# Mutations in a minibinder against a Bacteroidota alpha/beta hydrolase

The starting design is a 65-residue minibinder that lays its third strand alongside a strand of its target, an alpha/beta hydrolase from Bacteroidota. All structures and changes in binding described here are computed, and none has been checked by experiment.

Target sequence: MSKIKTLYLHGLDSLPVSQKNEMMEKVGFEVFAPKIDYRIEKNIYQNLRQKIIERKIEFLIGSSLGGYISFWLGEDLGLPCLLYNPAMTYSNQLDAYIPEIALGKCPARFIVIGNRDEVVDPNENLNFFRQLNIDNCYQRIIVCEWLAHQIDFQSFEELIAWAATSYRVFKKSL

Starting design: MSLAHLDDVFEYALRRLGLDPAEYTARLASEEEDYFVFFVRKGSSDVAYIIRITREELERWLRRR

Modelled complex:
């Protein structure tokens, strides 16, 4: 089965990690995971947008701030996404400028909400996605009872497998 | 896990999450060496809960029933 060309976006003050790349590759994602200094780099959104086009990226995966950016890139470019504890309530942090984007282009969205997340409130995050009310988006939310804001390797591996399976189910339904 | 205990396991998973068995169902997602993973959902909702229950924890609960 051909690999899905994927952009992975880490969170604020985090780094891409080869172990996570390997886990994503194992379940069929061909991963481009750039190191981003959200505090220093300028024009991050537009640069990522250009990279997506140039590399023919087909899927977005993002954690925390990277999840927030992945959500909007997915709406902008009509790409499916997997969002780990996305930081939807911290939209104004640093130079992560998001242009005004109309909702409705993202075909599929898979959200992991850590029930023990003390940085991004899990109930507020759940309510945000439940209130989007977008008929044309295949949206699936998993609330992970044991997960906090930081995602350990074992949990990442389990949840990426859930997401890959869910995406295959979505693709077969087309 | 034996089929005779499967309903008991699902009951425990729902109880641990504080969810009403009349409204929610549980499904065994995987069986690992030290724990079980369950998905819990209400009907066809797009929201599911996932929980880990250790073998020791489950065995204690089953002994008390």
């Amino acid at each position: 089965m051909s690999k899905i060309k994927t952009l992975y976006l880490h969170g604020l003050d985090s780094l891409p990690v080869s172990q996570k790349n390997e886990m994503m590759e194992k379940v069929g994602f061909e991963v481009f995971a750039p190191k981003i200094d959200y505090r220093i780099e300028k024009n991050i959104y537009q640069n990522l947008r250009q990279k997506i086009i140039e590399r023919k990226i087909e899927f977005l995966i993002g954690s925390s701030l990277g999840g927030y950016i992945s959500f909007w890139l997915g709406e902008d470019l009509g790409l499916p996404c997997l969002l780990y504890n996305p930081a939807m309530t911290y939209s104004n942090q640093l130079d992560a400028y998001i242009p005004e984007i109309a909702l409705g282009k993202c075909p599929a969205r898979f959200i992991v909400i850590g029930n023990r997340d003390e940085v991004v409130d899990p109930n507020e995050n759940l309510n945000f996605f439940r209130q989007l009310n977008i008929d044309n988006c295949y949206q699936r939310i998993i609330v992970c009872e044991w997960l906090a804001h930081q995602i350990d390797f074992q949990s990442f591996e389990e949840l990426i497998a859930w997401a890959a399976t869910s995406y295959r189910v979505f693709k077969k339904s087309l | 896990m034996s089929l005779a205990h499967l309903d008991d396991v699902f009951e425990y998973a729902l109880r641990r999450l504080g969810l009403d068995p009349a409204e929610y169902t549980a499904r065994l997602a995987s069986e690992e060496e030290d724990y079980f993973v369950f998905f819990v959902r209400k009907g066809s909702s797009d929201v599911a809960y996932i929980i880990r229950i250790t073998r020791e924890e489950l065995e204690r609960w089953l002994r008390r029933r």

Binder D46, A48 and I50 form backbone hydrogen bonds along target I141, V143 and E145. Around this pairing, binder V47 rests against target L126, R130 and I141, while binder F39 covers target I142 and W162. Binder R16 and R52 form salt bridges with target E145 and E158, respectively. Each variant below mutates the binder and is compared with the working design, the best one up to that point.

## R16->I/Y35->R/S45->I

Before these mutations, R16 in the first helix pairs with target E145, Y35 in the second strand hydrogen-bonds to target Q154, and loop residue S45 has no stable partner. When the three are modeled together, the complex is strongly destabilized. I16 still meets E145, R35 holds no contact, and I45 only grazes target R130. The lost polar interactions are a likely cause, though their shares cannot be separated.

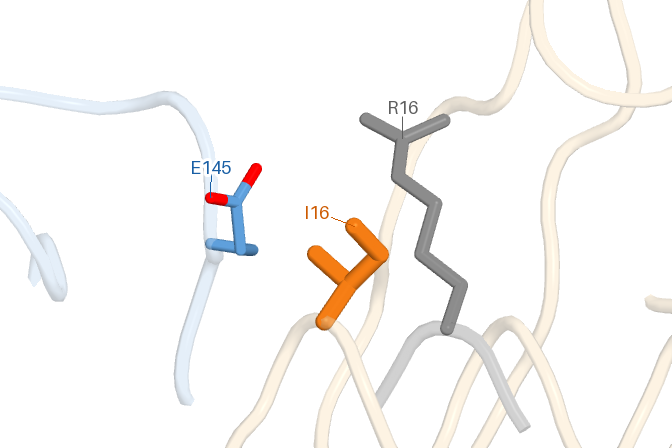
R16->I beside target E145, with the old side chain in gray, the new one in orange and the target in blue. The close-ups each come from a single predicted structure, whose polar contacts are dashed; a bond that most other predictions lack is treated as absent in the text.

## R52->N

R52, on the third strand, lies against target W146 and pairs with target E158. With asparagine here, predicted affinity falls far below that of the working design. N52 keeps the W146 contact but not the salt bridge, suggesting that arginine's charge and reach matter.

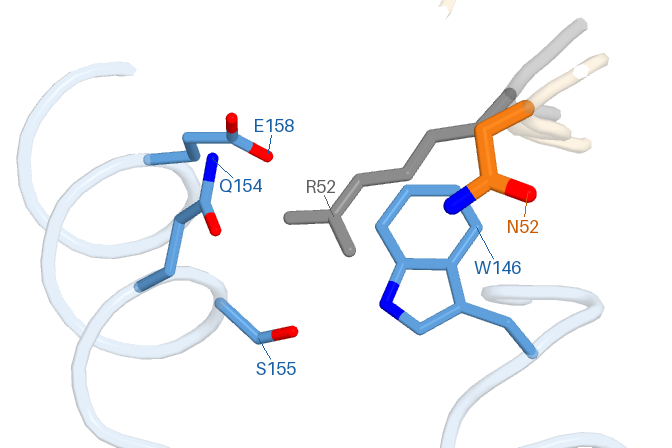
R52->N with target W146, Q154, S155 and E158.

## Y49->T

Y49, on the same strand, leans on target V143. Y49->T makes predicted binding essentially no different. Threonine only brushes V143, while binder Y35 gains packing against target Q154. The aromatic ring appears dispensable in this setting.

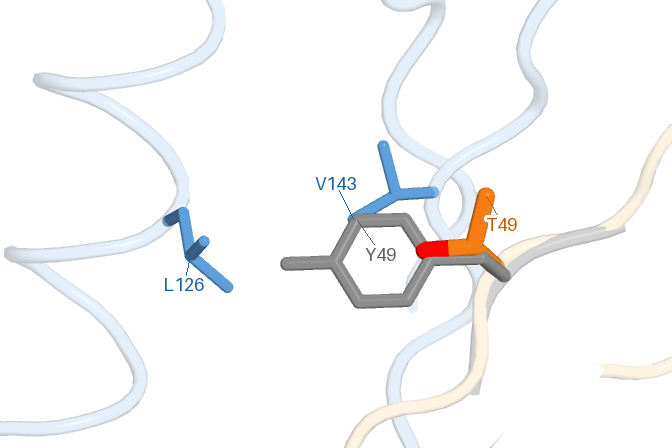
Y49->T with target L126 and V143.

## S30->V

S30 sits in the first strand, without a lasting target contact. When valine is modeled here, the complex is stabilized, and the mutation is carried forward. V30 has no lasting contact either, but binder V37 now meets target W146. Valine favors strand conformations and may help indirectly by settling the sheet.

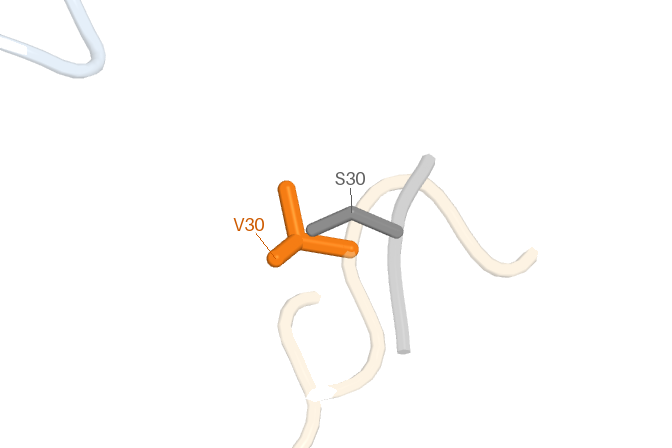
S30->V, with no target residue near enough to be drawn.

## R52->K

Lysine preserves the charge of R52, which contacts target W146 and E158. Predicted affinity decreases relative to the working design. K52 stays against W146 but loses the salt bridge, so the pairing probably depends on the reach and shape of arginine's guanidinium group as well as its charge.

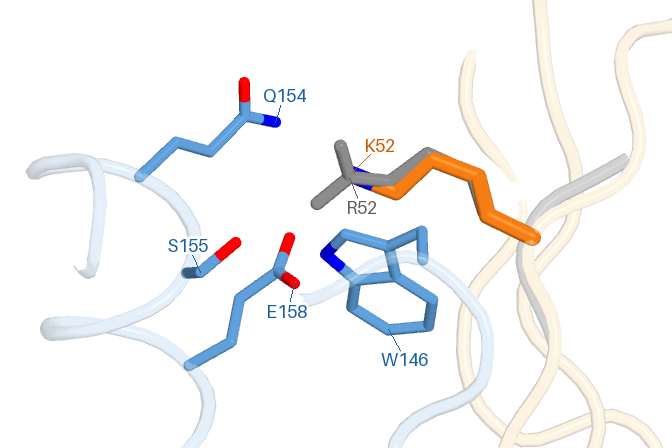
R52->K with target W146, Q154, S155 and E158.

## D46->E

Loop residue D46 bonds to the backbone of target I141 and, in the working design, forms a salt bridge with target R130. D46->E leaves computed binding about the same. The longer acid keeps the backbone bond and trades the salt bridge for a hydrogen bond to target Q139, apparently an even exchange.

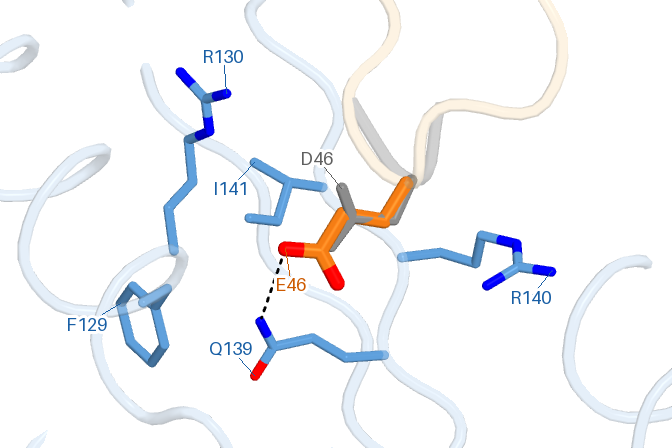
D46->E with target R130, Q139 and I141.

## E32->R/A48->I/I51->A

Loop residue E32 has no regular partner, A48 pairs with the backbone of target I141 and V143, and I51 touches target E145. When this combination is modeled, the complex is destabilized. R32 skims target Q154, while I48 and A51 keep their predecessors' contacts. The cost may lie elsewhere, since binder Y35 loses its hydrogen bond, V37 its packing and R52 its salt bridge.

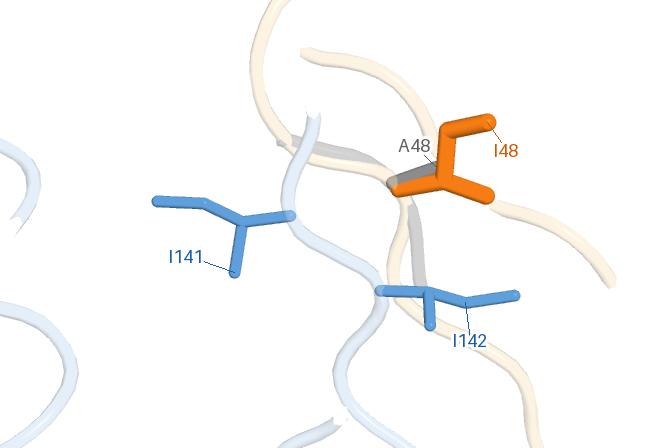
A48->I with target I141 and I142.

## R16->G/D46->L/Y49->W

R16 pairs with target E145 while lying near the like-charged target R116; D46 engages target R130 and I141, and Y49 target V143. The variant's predicted affinity drops sharply. The binder shifts position, G16 and W49 have no stable contacts, and L46 now lies against target E158. Removing the salt bridges and putting flexible glycine in a helix could both contribute.

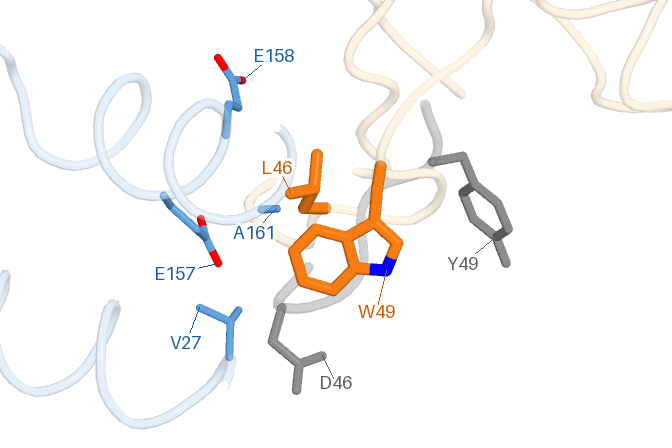
D46->L/Y49->W with the two binders superimposed, near target V27, E157, E158 and A161.

## A48->I/I50->T/R52->E

A48 and I50 belong to the backbone pairing, I50 also contacts target I142, C144 and W146, and R52 bridges to target E158. These mutations make predicted binding much weaker. No reliable placement emerges, so the new contacts are unknown. Repulsion between binder E52 and target E158 is plausible, as is a penalty for polar threonine on a nonpolar surface.

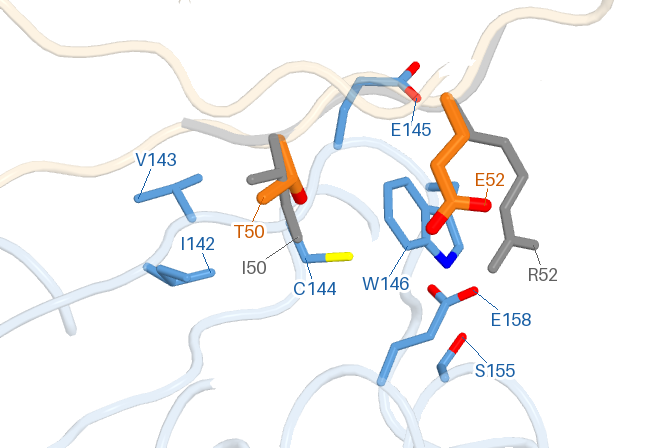
I50->T/R52->E overlaid on the working design's pose, with target I142, C144, W146 and E158.

## E32->R

E32, which has no persistent target contact, is now mutated alone. When arginine is modeled, the complex is destabilized. R32 gains a salt bridge to target E158 and binder F39 gains packing against target I142, but binder V37 leaves target W146. These contacts do not clearly explain the result; an added salt bridge need not be a net gain.

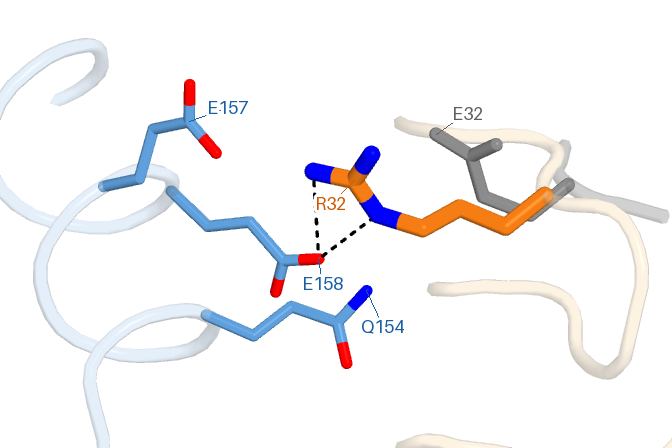
E32->R with target Q154, E157 and E158.

## I51->A

I51, on the third strand, rests against target E145. With alanine as the only change, predicted affinity decreases greatly. The binder cannot be placed with confidence. Isoleucine may support the pairing strand in this background, although the milder loss with E32->R/A48->I/I51->A suggests that its importance depends on other residues.

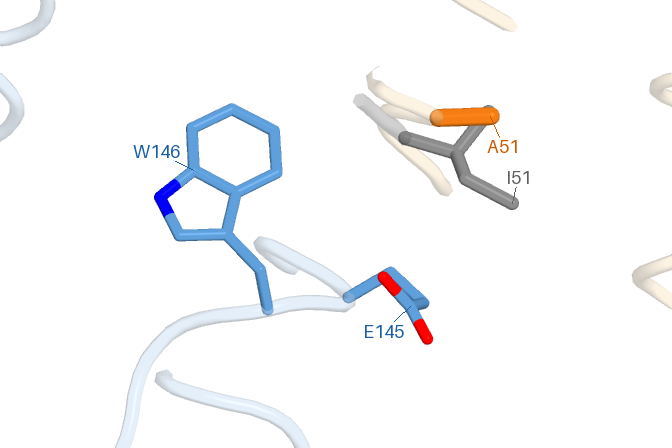
I51->A overlaid on the working design's pose, with target E145 and W146.

## E32->R/I50->A/I51->A

E32 lacks a partner, I50 covers target I142, C144 and W146, and I51 touches target E145. Together the mutations make predicted binding stronger, and all three enter the working design. A50 retains the packing partners and backbone bonds of I50, while A51 makes only glancing contacts. R32 now hydrogen-bonds to the backbone of target Q154 and forms salt bridges with target E157 and E158, and binder V30 and Y35 also settle against E158. Since E32->R and I51->A are each unfavorable alone, the smaller residue at position 50 may be what lets the sheet seat against this acidic helix.

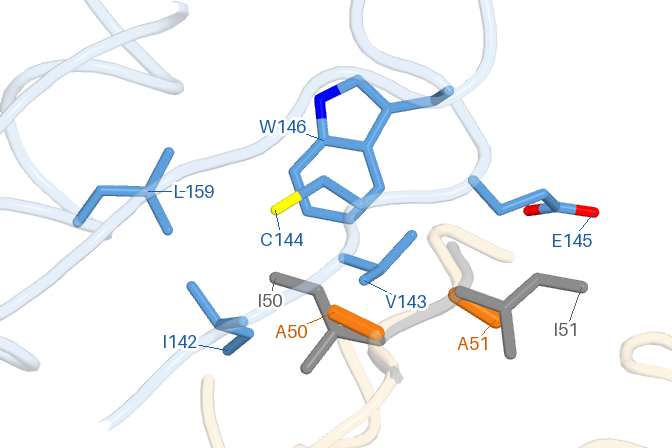
I50->A/I51->A with target I142, C144, E145 and W146.

## V47->F

V47, on the third strand, nestles among target L126, R130 and I141. When phenylalanine is modeled, the complex is destabilized. The ring meets the same residues, but binder R32 loses its hydrogen bond to target Q154. The added bulk may tilt the sheet.

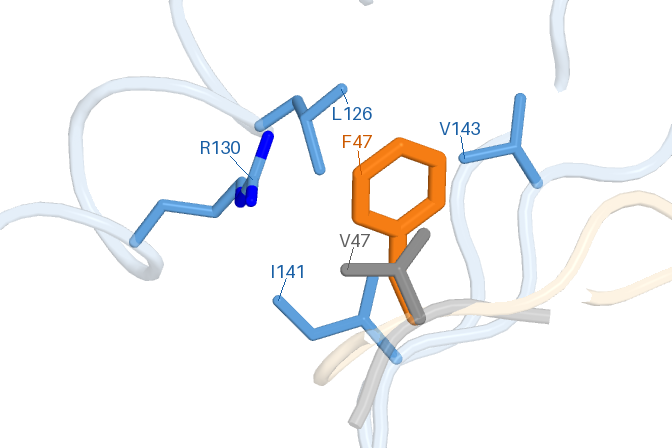
V47->F with target L126, R130, I141 and V143.

## R16->F/R32->K/A50->R

R16 pairs with target E145, R32 engages target Q154, E157 and E158, and A50 faces target I142, C144 and W146. Predicted affinity for this variant is far lower. F16 and K32 form no salt bridges, R50 puts a large charged group on a nonpolar patch, and binder F39 loses its packing and D46 its salt bridge. Any of the three mutations could be responsible.

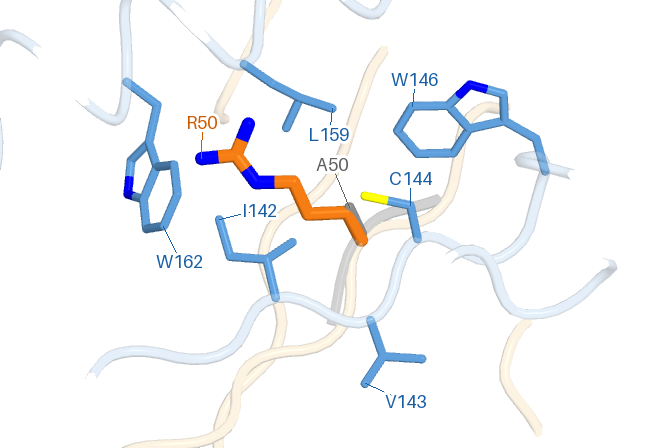
A50->R with target I142, C144, W146 and W162.

## A50->I

This mutation restores isoleucine where A50 meets target I142, C144 and W146. It makes predicted binding much weaker. The backbone pairing survives, but I50 lacks the C144 contact, binder V30 and R32 no longer pack against target E158, and R32 loses its bond to target Q154. This isolates position 50 and supports the idea that, alongside R32 and A51, a small side chain permits a closer fit.

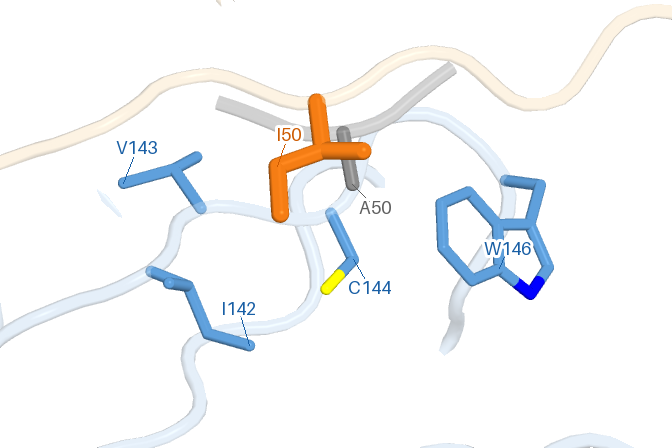
A50->I with target I142, V143, C144 and W146.

## V30->S/A48->T/A50->I

V30 touches target E158, while A48 and A50 pair with the target strand. When the three mutations are modeled, the complex is greatly destabilized. T48 adds packing against target I142, but S30 loses E158 and binder R32 and Y35 lose hydrogen bonds to the target helix. Isoleucine at position 50 could account for this by itself.

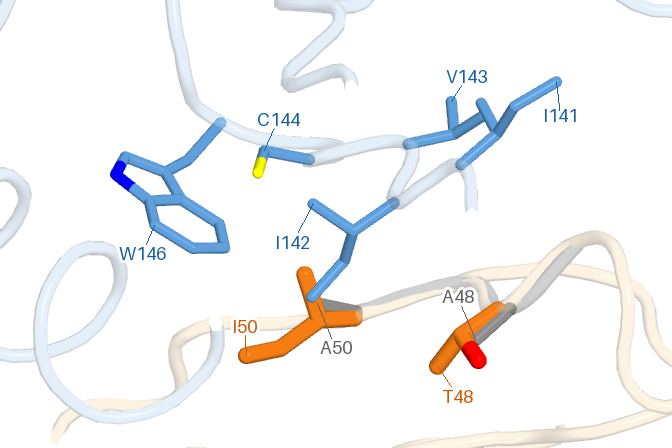
A48->T/A50->I with target I141, I142, C144 and W146.

## L17->A/Y49->Q/A50->V

L17 in the first helix touches target E145, Y49 touches target V143, and A50 faces the patch around target C144. Predicted affinity falls steeply, and the model gives no dependable arrangement from which to read contacts. Branched valine may obstruct the fit as isoleucine seems to, although the other mutations may also contribute.

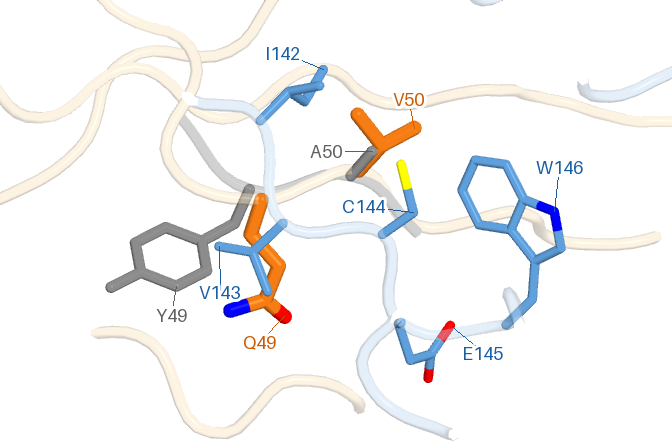
Y49->Q/A50->V overlaid on the working design's pose, with target I142, V143, C144 and W146.

## F39->H/D46->E/W61->F

F39 in the second strand covers target I142 and W162, D46 engages target R130 and I141, and W61 in the second helix has no sustained target contact. The mutations make predicted binding stronger, and all are kept. H39 retains both packing partners, E46 again trades R130 for target Q139, and F61 stays out of contact. D46->E alone is neutral in an earlier background, and the contacts do not reveal the source of the gain.

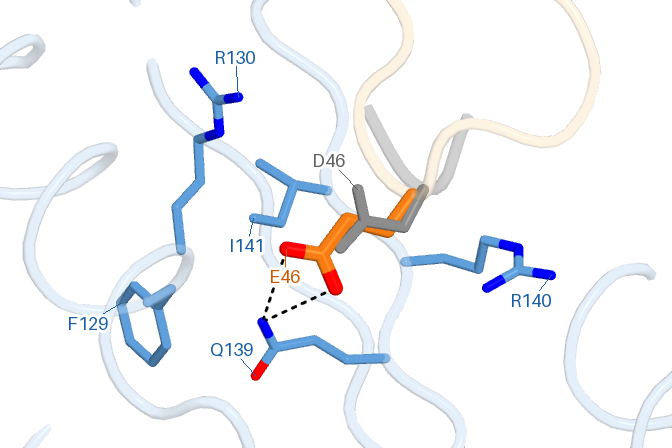
D46->E with target F129, R130, Q139, R140 and I141.

## The resulting design and the target's preferences

The best design overall carries S30->V/E32->R/F39->H/D46->E/I50->A/I51->A/W61->F. It is predicted to bind far better than the starting design, with a confidently modeled interface.

Final sequence: MSLAHLDDVFEYALRRLGLDPAEYTARLAVEREDYFVFHVRKGSSEVAYAARITREELERFLRRR

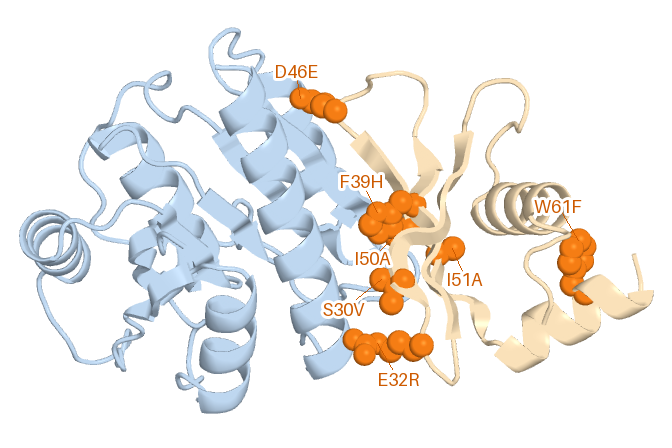
The final complex, with the target in pale blue, the binder in pale orange and side chains that differ from the start as orange spheres.

The predictions favor a binder whose positions 46, 48 and 50 pair with the backbone of target I141, V143 and E145. Side chains along this strand are best kept compact, with valine at 47 and, alongside R32 and A51, alanine at 50. A phenylalanine or histidine ring at binder position 39 covers target I142 and W162. Position 46 accepts either acid, and position 49 tolerates threonine in the starting background.

Around the strand, the models favor arginines facing the target's glutamates. Binder R52 pairs with target E158, and neither lysine nor asparagine replaces it. Binder R32 reaches target E157 and E158, but appears helpful only with alanine at 50; binder V30 adds packing against the same helix. Binder R16 pairs with target E145 and seems worth keeping, although it is never mutated alone. The predictions argue against removing these arginines, adding bulk at 47 or 50, or assuming that a mutation behaves the same alone and in combination.